User: The target is the ATP-dependent Clp protease adaptor ClpS: MGGIVTWPYKVESQPRAESIEFKPTPLEQVTGEIWDTVLLDDDDHTYDYVIGMLHAIFGYPHMKCFLLTRQVDTSGRVIVFRGCKKDAEWGRDAILNYGRDPLLERSKGSMKAIIEQFS

The starting nanobody, numbered sequentially like the target, is: QVQLQESGGGLVQAGGSLRLSCAASGNLGSNNIMGWYRQAPGKEREFVASIDRRGSTYYADSVKGRFTISRDNAKNTVYLQMNSLKPEDTAVYYCAVIDVLDIEELIFDIYWGQGTQVTVSS

Predicted structure:
């Protein structure tokens, strides 16, 4: 991975007094149950919103975020993270708290996400 | 292993045009996205444009309407046609490729080129 990738569009949010960086336990080091964070599709969010959100939450490159966005758009759902339960829950909660899409008048809030046990 | 080779950079006057090419060699899978990033001196590397194998494109706002991305799937080669160039487009341009090995298992390979310099003089 090269340097930091800057996305020219993102959902505007309030400046934060503090930041919590998502630092998941590497999957190969997880010693218990393995869980997935699953993003669910809807018609109330644009590609720009989803790409920006995944980049902001998980730190993935823009091109990876596009692939995940395309998958949820075409299949109704996509696994966006796999790891221990605590980290998968953090991913789900981050998606649920991300906020509405300002580019869509009909957008009422965050996208939906769930966790599912993989093993 | 995939190797990327960029070409087509150079010096051009503002308002001019350049066409970048990036050829991927090696075992690139059938589900991938190709694209371009750029990095100006003292700045962070930033996304420019991408195109998947189906031809679906995505552009940064700063280049929309001026840059066109395309690809030749048979040659695993991506192109960036850059028109109406501005001094602020001056940067090293990097080819990037993401090969999707298994979307259901979140397995991707990410490849970067060595970069090609684009300089736009006024």
């Amino acid at each position: 991975m090269g340097g930091i990738v800057t996305w020219p569009y993102k959902v505007e949010s309030q400046p934060r007094a503090e930041s919590i960086e998502f630092k998941p336990t590497p999957l190969e080091q997880v010693t218990g149950e393995i869980w997935d964070t699953v993003l669910l599709d809807d018609d109330d969010h644009t590609y720009d919103y989803v790409i920006g959100m995944l980049h902001a939450i998980f730190g993935y490159p823009h091109m990876k975020c596009f692939l995940l966005t395309r998958q949820v758009d075409t299949s109704g759902r996509v696994i966006v993270f796999r790891g221990c339960k605590k980290d998968a829950e953090w991913g789900r909660d981050a998606i649920l708290n991300y906020g509405r899409d300002p580019l869509l008048e009909r957008s009422k809030g965050s996208m939906k996400a769930i966790i599912e046990q993989f093993s | 292993q995939v190797q990327l080779q960029e070409s087509g950079g150079g010096l051009v006057q503002a308002g001019g045009s350049l066409r970048l090419s990036c050829a991927a060699s090696g075992n690139l899978g059938s589900n991938n996205i190709m694209g371009w990033y750029r990095q100006a001196p003292g700045k962070e590397r930033e996304f420019v444009a991408s195109i998947d194998r189906r031809g679906s494109t995505y552009y940064a706002d700063s280049v929309k309407g001026r840059f066109t991305i395309s690809r030749d799937n048979a040659k695993n080669t991506v192109y960036l046609q850059m028109n109406s160039l501005k001094p602020e487009d001056t940067a090293v341009y990097y080819c990037a490729v993401i090969d999707v090995l298994d979307i259901e298992e979140l397995i991707f390979d990410i490849y970067w080129g060595q970069g090609t310099q684009v300089t736009v003089s006024s």

Reply: All structures and outcomes here are model predictions, untested by experiment.

User: If I introduce Y58L/I103M/F108A/I110V, does binding go down?

Reply: Yes, predicted binding drops sharply, with no reliable docked arrangement. In the starting binder, CDR2's Tyr58 hydrogen-bonds to target Asp48 and touches Ile51 and Phe66. In CDR3, Ile103 meets target Gln71, Phe108 covers Lys64 and Leu67, and Ile110 has no stable partner. Losing the aromatic rings may hurt, but no mutation is isolated.

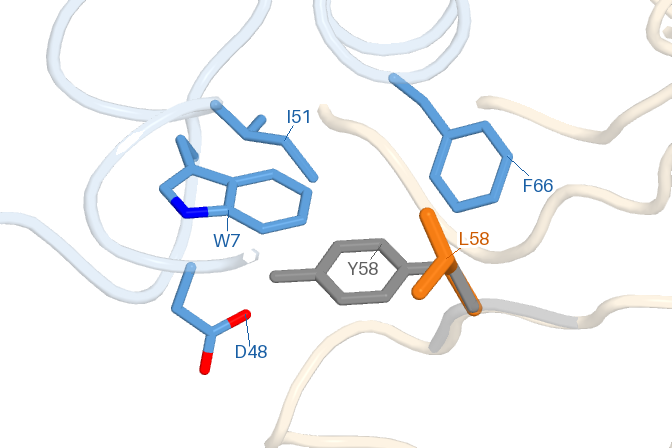
Y58L overlaid on the starting pose, with the old side chain gray, the new one orange, and target Asp48, Ile51 and Phe66 blue. Dashes in these pictures mark polar contacts in a single prediction; the text follows the consensus of the predictions, so the two can differ.

User: Is S56Y/I110E an improvement or a regression?

Reply: A predicted improvement, and it becomes the baseline. CDR2's Tyr56 only grazes target Phe66, as serine did, while Glu110 now brushes target Pro61 and Lys64. An acid may suit that lysine, though the binder also repositions and either mutation could contribute.

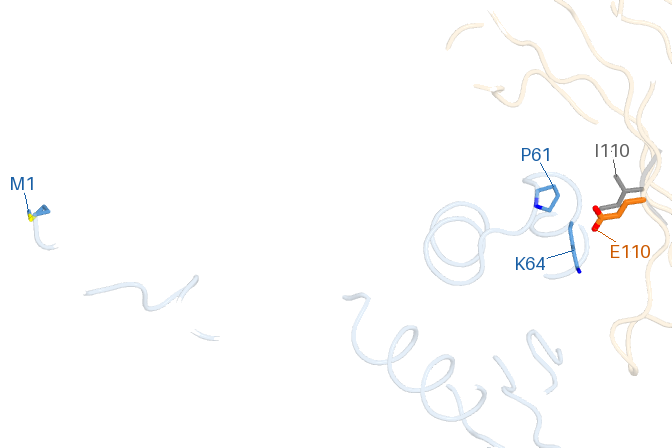
I110E beside target Pro61 and Lys64.

User: Is the Y58D/A96R/E104Y/E105A variant going to bind worse?

Reply: Yes, much worse in the model. Binder Asp58 hydrogen-bonds to target His62 but puts negative charge beside Asp48. In CDR3, Ala105 gives up the salt bridge to target Arg82, Tyr104 gains a backbone hydrogen bond to that arginine, and Arg96 touches Met63 as alanine did. Repulsion and the lost bridge are plausible costs.

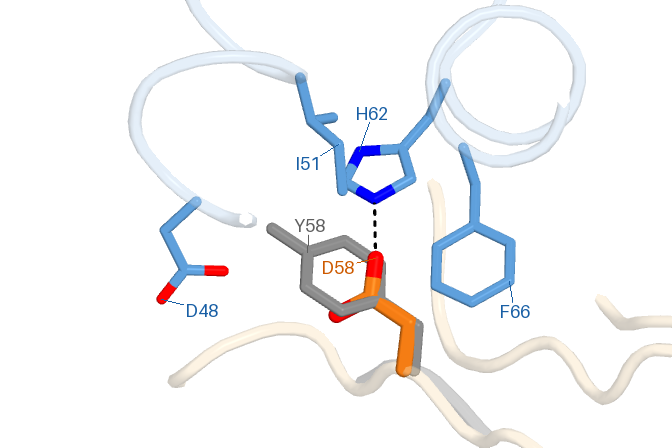
Y58D among target Asp48, Ile51, His62 and Phe66.

User: Does I33M lower binding?

Reply: No, predicted binding rises, making this the baseline. Like isoleucine, CDR1's Met33 lies against Met63, Phe66 and Leu67 on a target helix. The binder resettles, and its Leu106 reaches target Leu68. The gain may come from that adjusted fit, since position 33 keeps the same partners.

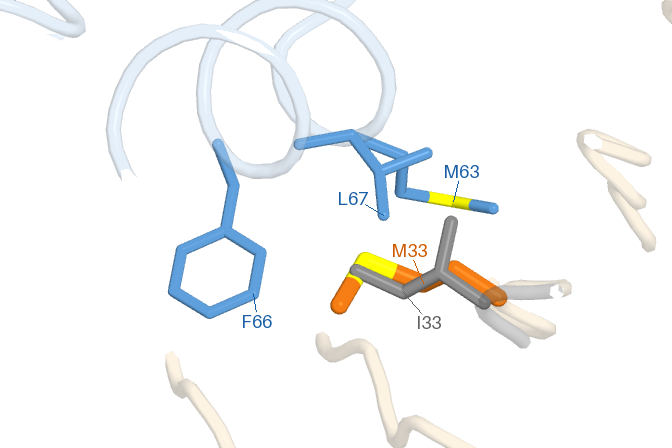
I33M against target Met63, Phe66 and Leu67.

User: Is E105L a step forward or back?

Reply: A step back, by prediction. The binder trades its salt bridge with target Arg82 for hydrophobic contact with Phe118, and its Arg54 comes near the like-charged target Arg70. In this setting, the trade apparently does not pay.

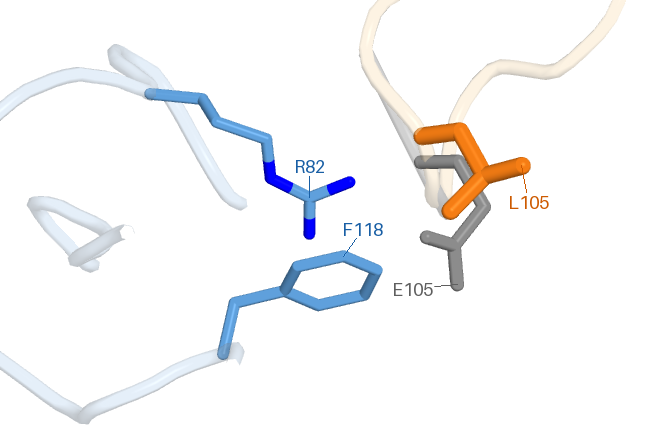
E105L with target Arg82 and Phe118.

User: Will L28I/T57A/I103V/E105L bind worse?

Reply: Yes, far worse computationally. Binder Leu105 again exchanges target Arg82 for Phe118, and Val103 keeps the Gln71 contact. Positions 28 in CDR1 and 57 in CDR2 have no stable partners before or after. The binder moves, but the contacts do not explain so large a loss.

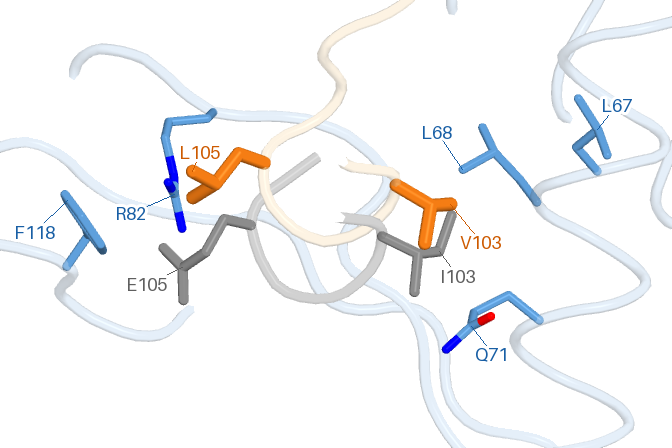
I103V/E105L with target residues including Gln71, Arg82 and Phe118.

User: If I introduce Y58E/F108A, does binding fall?

Reply: Yes, predicted binding falls steeply, and no convincing complex forms. In the baseline, binder Tyr58 rests against target Phe66, while Phe108 spans Lys64, Leu67 and Leu68. Stripping both rings probably removes important packing, though their shares cannot be separated.

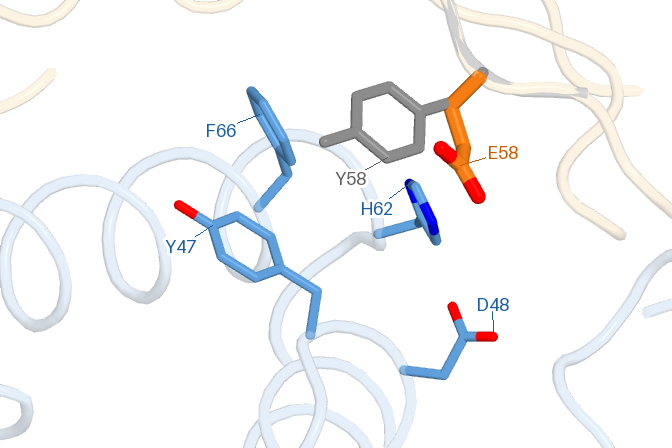
Y58E overlaid on the baseline pose, near target Tyr47, Asp48, His62 and Phe66.

User: Is T57A/E105L an improvement or a regression?

Reply: A predicted regression, like E105L alone. Binder Leu105 again swaps the bridge to target Arg82 for Phe118, and Leu106 slips off target Leu68. Ala57 makes no lasting contact and offers no rescue.

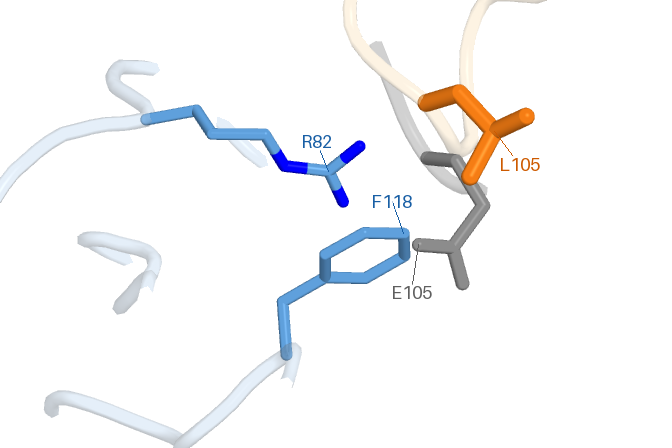
E105L between target Arg82 and Phe118.

User: Is R54S going to bind worse?

Reply: Yes, the model says worse. Neither side chain at this CDR2 position holds a target contact. The effect may be indirect, as the binder shifts and its Leu106 leaves target Leu68.

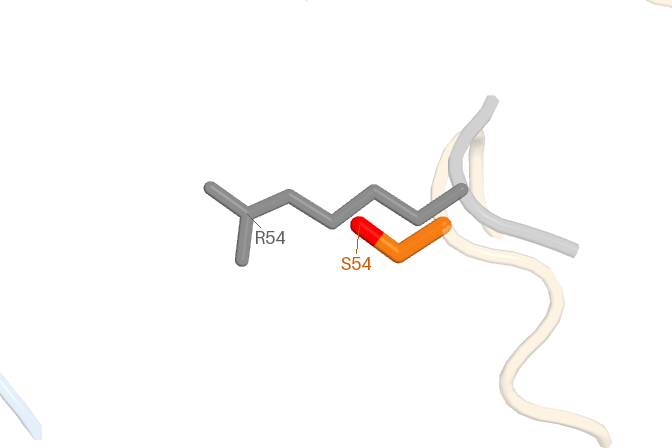
R54S, with no target residue close enough to draw.

User: Does binding go down with Y56F/I98V/L106I/F108M?

Reply: Yes, it is predicted to drop. Binder Ile106 keeps target Ile79 and Val80 but loses Leu68 and Phe81, and Met108 loses Leu67. Val98 retains target Met63 and Leu67, while position 56 stays unengaged. Framework Tyr37 gains target His62, but thinner CDR3 packing probably outweighs that.

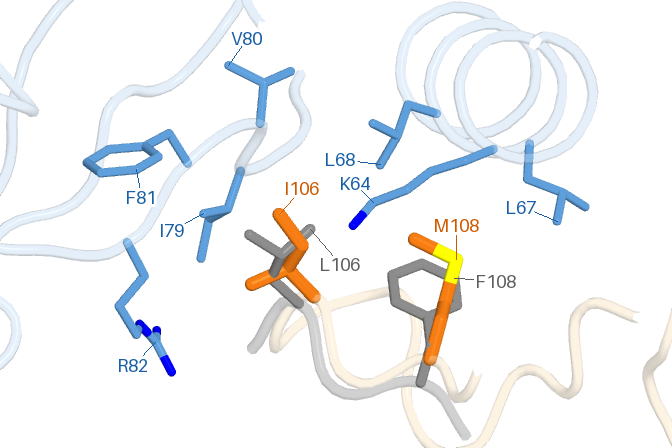
L106I/F108M with target residues including Leu67, Leu68, Ile79 and Phe81.

User: Is E110G a gain or a loss?

Reply: A large predicted loss. In the current baseline, binder Glu110 forms a salt bridge with target Lys64, whereas glycine merely skims Val5. Binder Leu106 and Phe108 also lose target Leu68. The charge pair may hold CDR3 in place, and glycine may loosen the loop further.

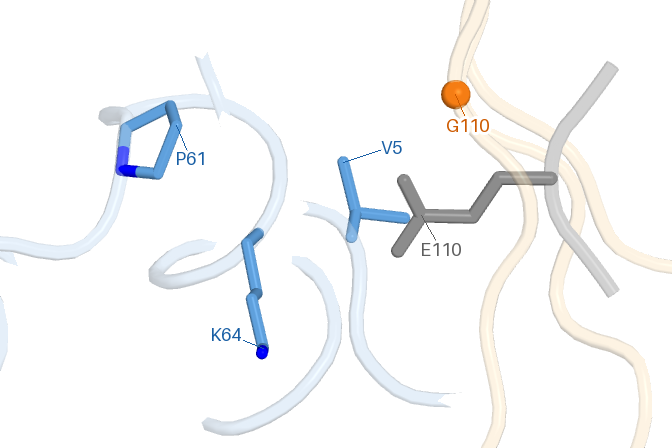
E110G near target Val5, Pro61 and Lys64.

User: Will Y58F bind worse?

Reply: Yes, the prediction is far worse. Binder Phe58 keeps target Phe66 and adds Ile51, but the docking changes and Leu106 loses target Leu68. Only a hydroxyl is removed, so it appears to matter. However, its earlier hydrogen bond to target Asp48 is absent from this baseline, leaving the reason uncertain.

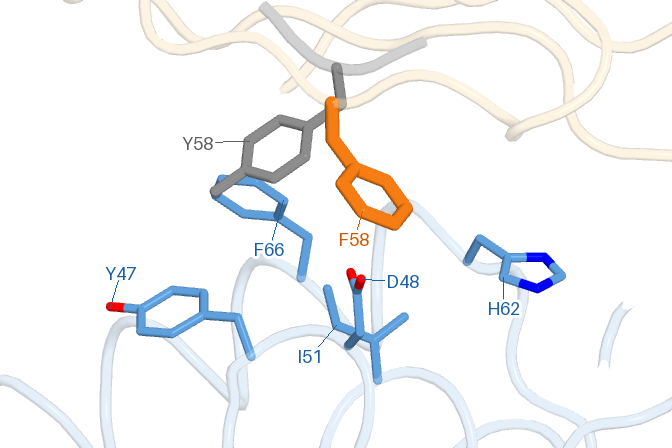
Y58F among target Tyr47, Asp48, Ile51 and Phe66.

User: If I introduce M33V/R54S/T57A/E105L, does binding go down?

Reply: No, predicted binding goes up, and this becomes the baseline. Binder Val33 releases target Met63 but keeps Phe66 and Leu67. CDR2 resettles: Ser54 hydrogen-bonds to target Arg70, Asp52 nestles against that arginine, Ser50 moves from Met63 to Phe66, and Tyr56 reaches Tyr47. Binder Leu105 meets target Phe118 instead of Arg82, Leu106 loses Leu68 and Val80, and Ala57 stays unengaged.

R54S and T57A/E105L each fared worse before, so context matters. The smaller valine may allow an arrangement that suits them, but M33V is never tried alone.

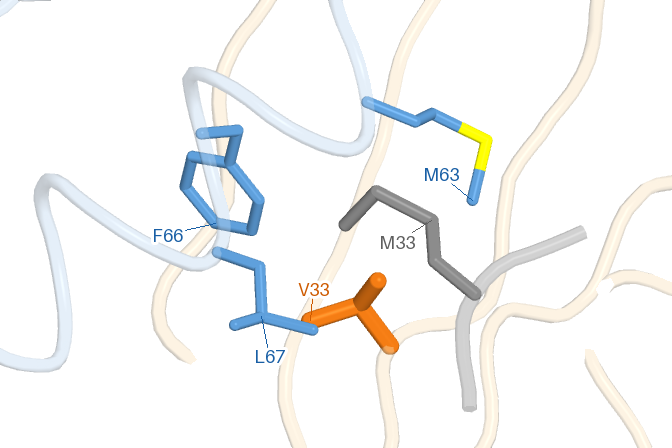
M33V beside target Met63, Phe66 and Leu67.

User: Is D99N an improvement or a regression?

Reply: Neither; it is predicted to perform on par, so the baseline stays. This CDR3 position has no persistent target contact either way, which may explain why its charge matters little.

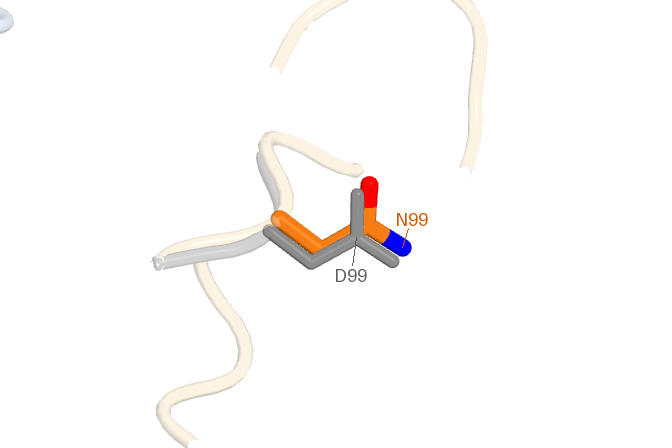
D99N, with no target residue near enough to show.

User: Is I98M/I107R going to bind worse?

Reply: Yes, worse as modelled. Binder Met98 keeps target Met63, Lys64 and Leu67, and position 107 remains unengaged. Binder Leu106 regains target Val80, but Leu105 loses Phe118, suggesting that either mutation could be disturbing CDR3.

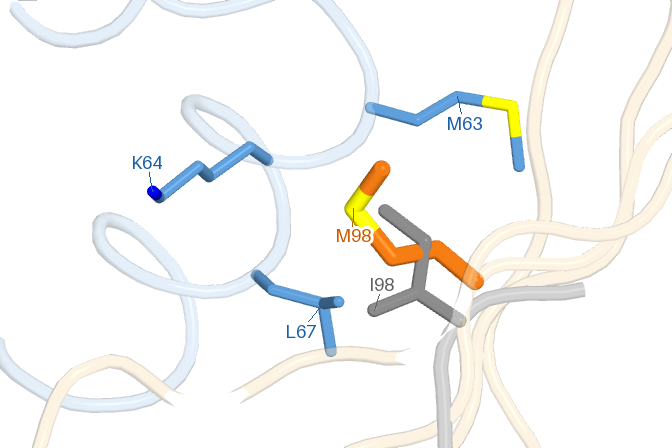
I98M against target Met63, Lys64 and Leu67.

User: Which design is best overall?

Reply: The one carrying I33V/R54S/S56Y/T57A/E105L/I110E. It is predicted to bind far better than the start, with moderate confidence in its interface: QVQLQESGGGLVQAGGSLRLSCAASGNLGSNNVMGWYRQAPGKEREFVASIDRSGYAYYADSVKGRFTISRDNAKNTVYLQMNSLKPEDTAVYYCAVIDVLDIELLIFDEYWGQGTQVTVSS

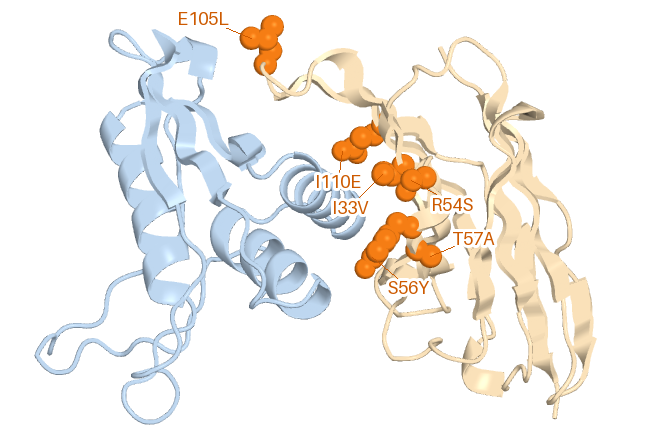
The final complex, with the target pale blue, the binder pale orange and the changed side chains as orange spheres.

User: What does this target want from a binder?

Reply: The predictions favor hydrophobic cover over the target helix bearing Met63, Phe66 and Leu67, supplied by binder Val33, Tyr37, Phe47, Ile98, Val100 and Phe108. Binder Leu106 extends that cover to Ile79 and Phe81 on a target strand. Around it, they favor polar partners: binder Asp52 and Ser54 for target Arg70, and Tyr58, whose ring meets Phe66 and which again hydrogen-bonds to Asp48 in the final design. Binder Tyr56 adds aromatic contact with target Tyr47. Glutamate is preferred over glycine at binder position 110, although its salt bridge does not persist in the final model.

The predictions argue against replacing binder Tyr58, even with phenylalanine, and, less directly, against shrinking Phe108 or placing an acid at position 58 beside target Asp48. Binder Ser54 and Leu105 are favored only within the final combination, so they should not be expected to help alone.